# Designing a nanobody against a pentapeptide repeat protein

The target is a bacterial pentapeptide repeat-containing protein: MKKINFMLLLFLCLTGQIFGYNPEDLGKLQNSKNCPKCDLSGANFYETDLQEADLSGAILHLANLRRANLSGADLSGAMLFRADLFGADLTNTNLMGAKFCNTILPFGSIAVKDC

The starting nanobody, numbered sequentially along its chain: QVQLQESGGGLVQAGGSLRLSCAASGRVSSSFTFGWFRQAPGKEREFVAAISLSDGSTNYADSVKGRFTISRDNAKNTVYLQMNSLKPEDTAVYYCAAEDIDFEGGASSYWGQGTQVTVSS

All structures and binding outcomes here come from computation, not measurement.

## CDR3 and the hydrophobic patch

What happens when the binder's CDR3 gains an aromatic ring through I101->F?

Result: The design scores below the start, which remains the working design. I101 rests on target L105, whereas phenylalanine also reaches L90, L95, F100 and P106. However, backbone hydrogen bonds to target M96 and N92 disappear, suggesting that the ring displaces the loop.

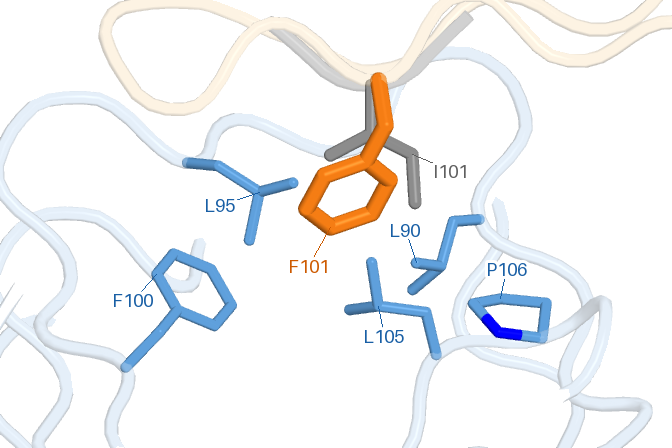
I101->F near target L90, L95, F100, L105 and P106, with the old side chain gray, the new orange and target residues blue. These views use one predicted model apiece and draw its polar contacts as dashes; some don't hold up in repeat predictions, and the text doesn't count them.

And if CDR3 gives up a ring, through F103->G?

Result: The modelled interface deteriorates. Binder F103 lies against target F100, L105, A111 and K113, while glycine holds no lasting contact. The pose shifts and binder G105 loses its backbone bonds to target L95 and M96, so the ring probably anchors the loop.

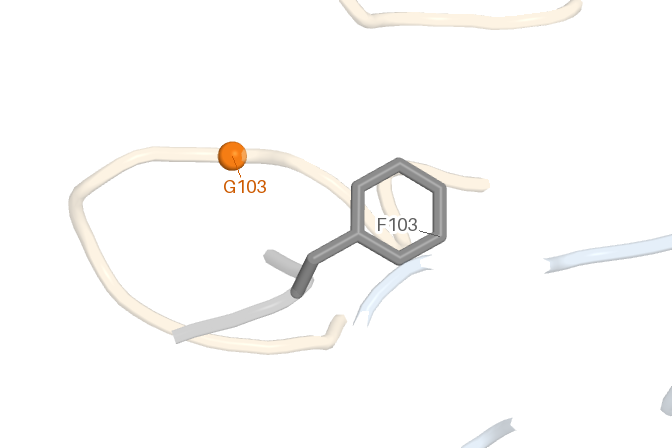
F103->G, with the old binder laid onto the new pose.

How do E99->L and F103->P fare together in CDR3?

Result: They score far below the working design. No reliable pose emerges to replace the contacts of the ring, or those of binder E99 with target P106 and F107. Proline may distort the loop, but the edits are not separated.

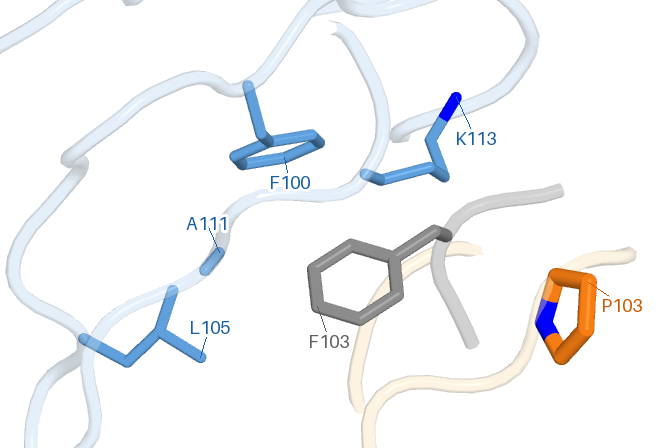
F103->P on the earlier pose, near target F100, L105, A111 and K113.

What about two leucines, G35->L in CDR1 and F103->L in CDR3?

Result: The pair is predicted to weaken binding greatly, and the binder cannot be placed with confidence. Binder G35 only grazes target F107, and leucine may not fit there, though losing the ring could also contribute.

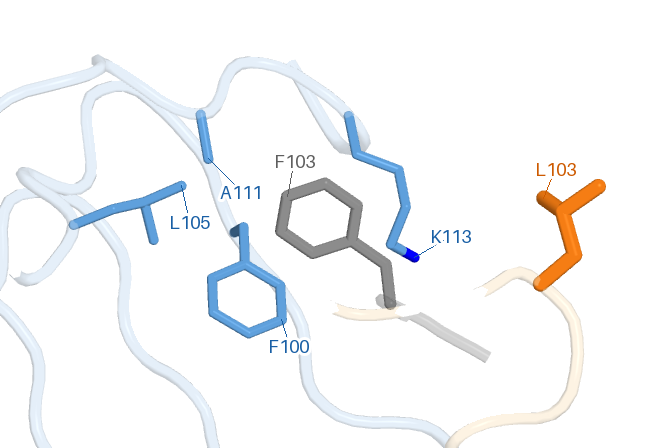
F103->L on the earlier pose, near target F100, L105, A111 and K113.

## CDR3 along the target's loop, and the neighbouring CDRs

What does G106->K do in CDR3?

Result: The modelled interface improves, and this becomes the working design. Glycine merely brushes target T93 and L95, whereas lysine lays its long chain against T93 and N94. That added surface seems to outweigh binder I101 losing contact with target L105.

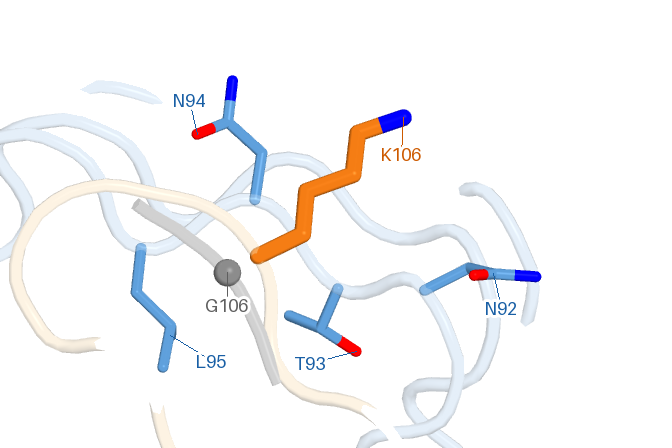
G106->K beside target N92, T93, N94 and L95.

What does G35->E do in CDR1?

Result: The design scores far below the working design, with no dependable pose. This lone edit suggests that the space near target F107 cannot accept bulk, a buried charge, or both.

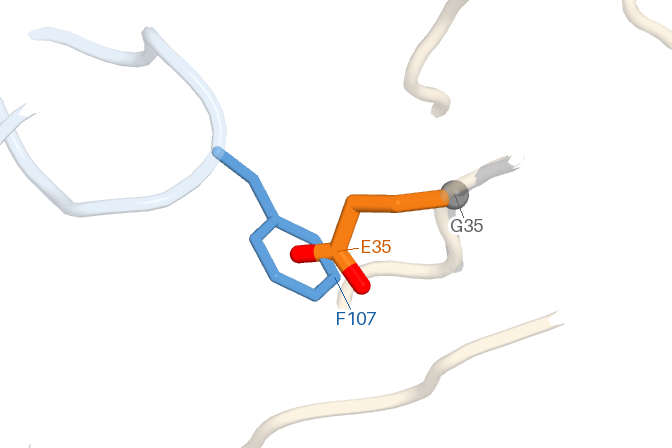
G35->E on the earlier pose, near target F107.

Suppose F34->Q in CDR1 joins A98->V, F103->L and A107->E in CDR3?

Result: Binding is predicted to weaken. Binder positions 34 and 98 still only skim target F107, and L103 keeps contact with target F100 and K113. Binder A107 touches target L90 and pairs its backbone with N92 and T93; glutamate does neither. The pose shifts, breaking the salt bridge from binder E44 to target R67. No single edit can be blamed.

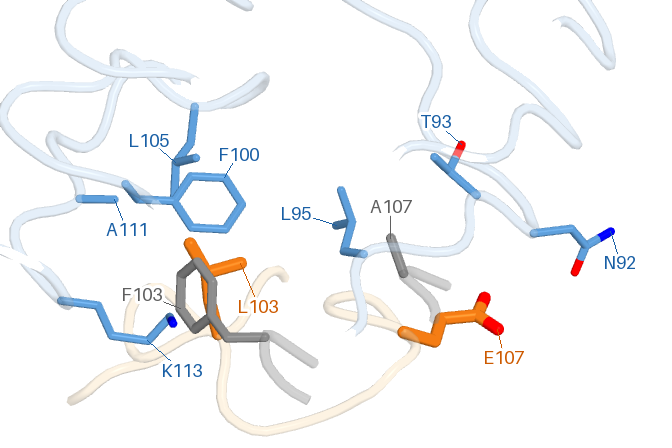
A107->E and F103->L near target N92, T93, L95, F100, L105, A111 and K113.

What follows from N59->P in CDR2 with D100->N, K106->Y and S109->Q in CDR3?

Result: This design scores above the working design and replaces it. Tyrosine covers target N92 as well as T93 and N94. Where serine bonds to target T91, the longer glutamine bonds to the backbone of A88 and L90 and leans on L90. Binder position 59 stays peripheral and 100 has no steady contact, so the gain plausibly comes from 106 or 109, though neither is isolated.

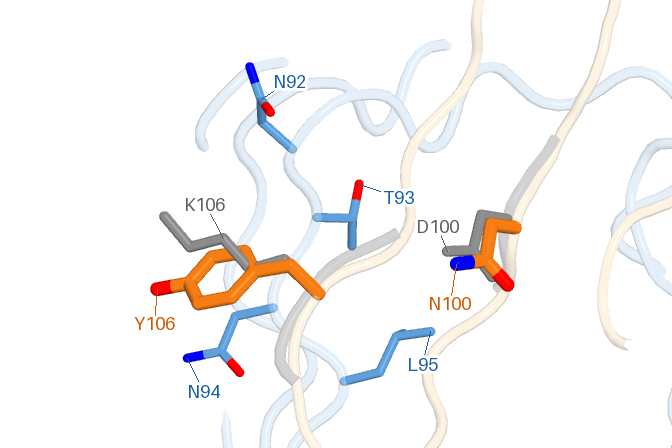
K106->Y and D100->N, with target N92, T93, N94 and L95.

## Around target F100 and F107

How do larger side chains fare, with A50->V in CDR2 and F103->W in CDR3?

Result: The modelled interface deteriorates. Valine, like alanine, meets target F107, and tryptophan adds target L105 to the ring's contacts. Binder E99 loses a hydrogen bond it now makes to the target F107 backbone. Crowding by either edit is possible, but the contacts do not settle the cause.

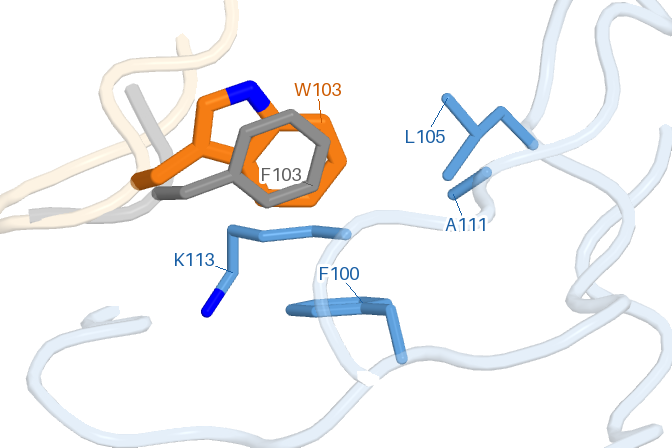
F103->W near target F100, L105, A111 and K113.

What does E99->L in CDR3 do alone?

Result: Predicted binding is about unchanged, and the working design keeps E99. Leucine still sits against target P106 and F107 but cannot make glutamate's hydrogen bond. That bond appears dispensable, or is offset by the greasier side chain.

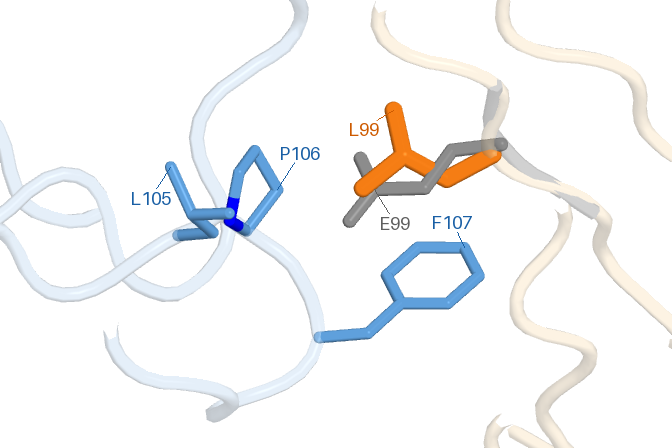
E99->L near target L105, P106 and F107.

## The length of CDR3

What if G35->L in CDR1 accompanies E99->M, A107->G and Q109->G in CDR3?

Result: The design falls far below the working design and yields no trustworthy pose. The glycines remove side chains that meet target L90 and may loosen the loop, while position 35 again gains bulk. Either could contribute.

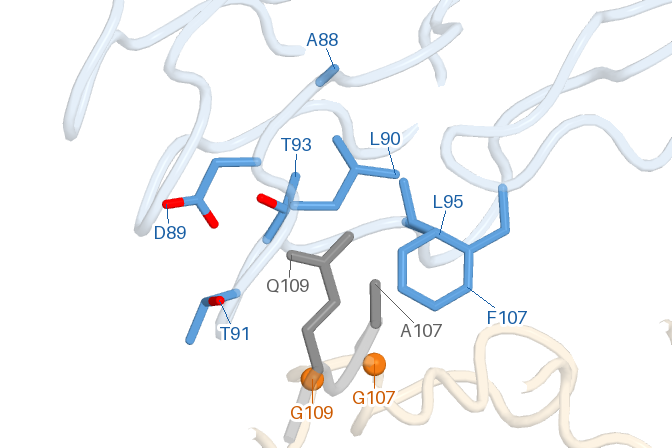
A107->G and Q109->G on the earlier pose, with target residues including A88, L90, T93 and L95.

Does reversing a CDR3 charge with E104->R matter?

Result: It is predicted to weaken binding. Both side chains make only glancing contact with target M96, so the contacts do not explain the loss.

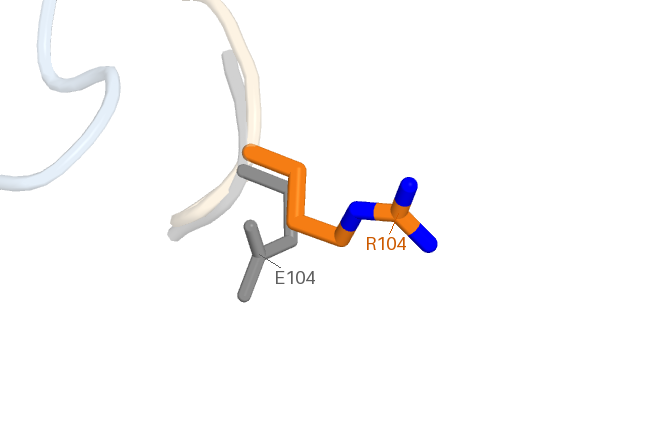
E104->R in close-up.

How do the adjacent CDR3 edits G105->T and Y106->Q fare?

Result: The modelled interface deteriorates sharply. Threonine keeps the backbone bonds to target L95 and M96, but glutamine touches only target N92, giving up T93 and N94. The lost coverage may be responsible, as may strain from a branched residue replacing glycine.

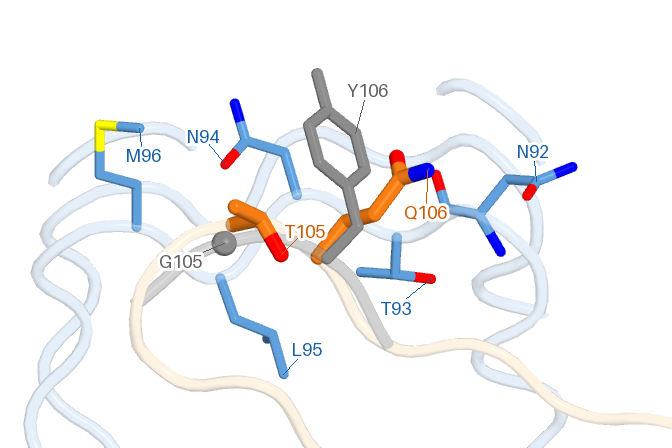
Y106->Q and G105->T beside target N92, T93, N94, L95 and M96.

And A98->F, E99->V, G105->R and Q109->N, all in CDR3?

Result: A large loss of binding is predicted. Without a credible pose, explanations are tentative: bulk at binder 98 or 105 may disturb the loop, and asparagine may be too short to reach the backbone of target A88 and L90.

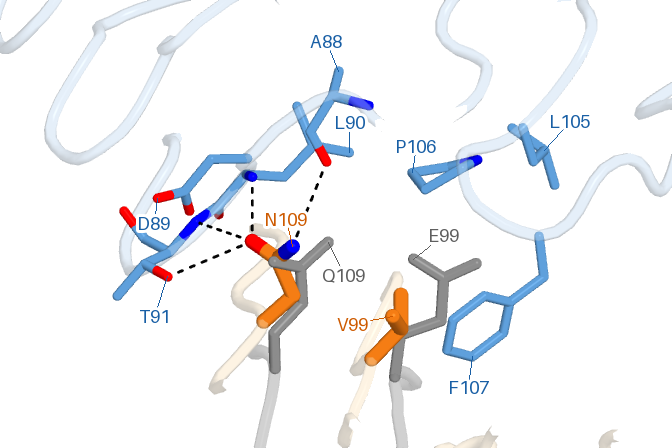
Q109->N and E99->V on the earlier pose, with target residues including A88, L90, P106 and F107.

## The pocket for target F107

What comes of A50->S in CDR2 with A97->G in CDR3?

Result: The modelled interface improves, and both edits enter the working design. Serine keeps alanine's contact with target F107 and adds a hydrogen bond to its backbone. Glycine largely withdraws from that ring, which now meets binder framework residue W111. The new bond, the extra room, or both may account for the gain.

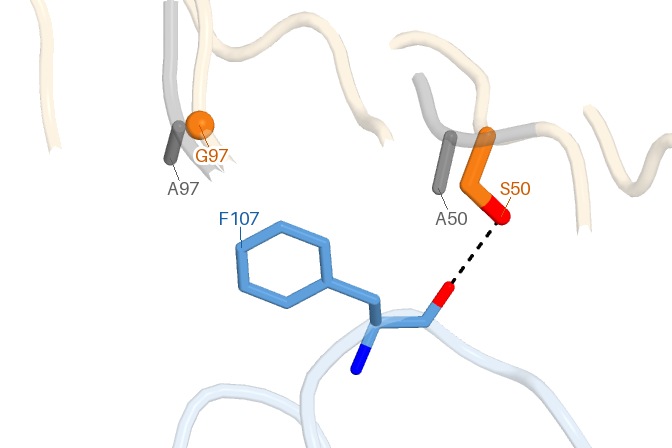
A50->S and A97->G around target F107.

In these altered surroundings, what does E99->L do?

Result: The design scores about level with the working design, so E99 stays. Leucine again preserves contact with target P106 and F107 without the hydrogen bond, and binder Q109 loses its bond to target A88. Packing seems to matter more than charge at position 99.

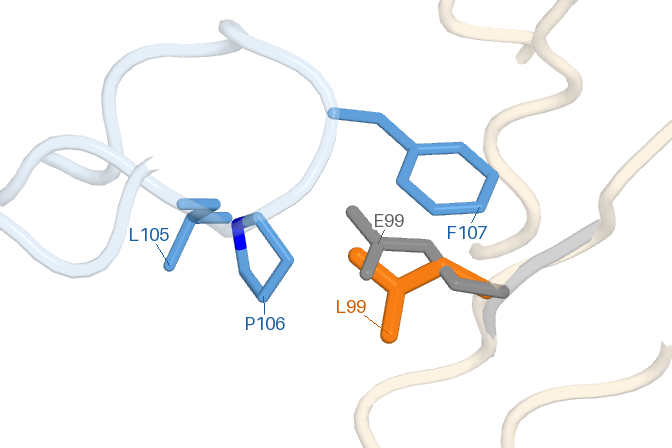
E99->L beside target L105, P106 and F107.

## The whole interface

The best design carries A50->S, N59->P, A97->G, D100->N, G106->Y and S109->Q. It scores far above the start, and its interface is predicted with confidence.

Its sequence: QVQLQESGGGLVQAGGSLRLSCAASGRVSSSFTFGWFRQAPGKEREFVASISLSDGSTPYADSVKGRFTISRDNAKNTVYLQMNSLKPEDTAVYYCGAENIDFEGYASQYWGQGTQVTVSS

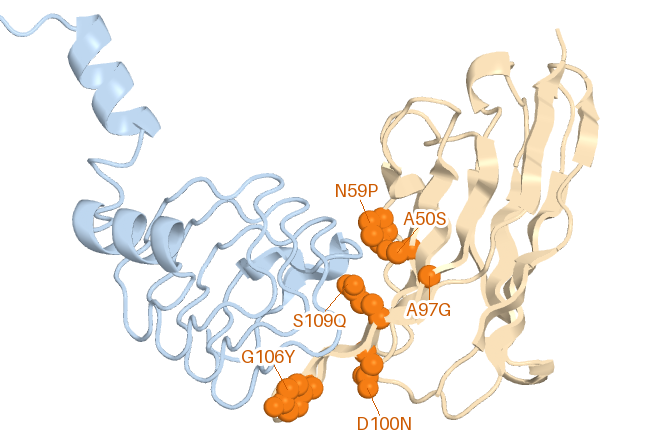
The final complex, target pale blue and binder pale orange, with side chains that differ from the start as orange spheres.

The predictions favor a binder that encloses target F107, here with T33, F37, S50, E99 and W111. Serine at binder 50 with glycine at 97 suits this pocket, and 99 accepts glutamate or leucine. At binder 103, phenylalanine against target F100, A111 and K113 is favored, although only its replacement by glycine is tested alone.

Along the target's loop, the models favor backbone pairing through small residues, binder G105 and A107. Between them, 106 benefits from a large side chain covering target T93 and N94, such as lysine or tyrosine, while glutamine at 109 reaches the target backbone. The framework adds binder E44 against target R67 and binder F47 against target F86.

The predictions argue against phenylalanine at binder 101, arginine at 104 and, most consistently, enlarging G35: every design with leucine or glutamate there loses a reliable pose.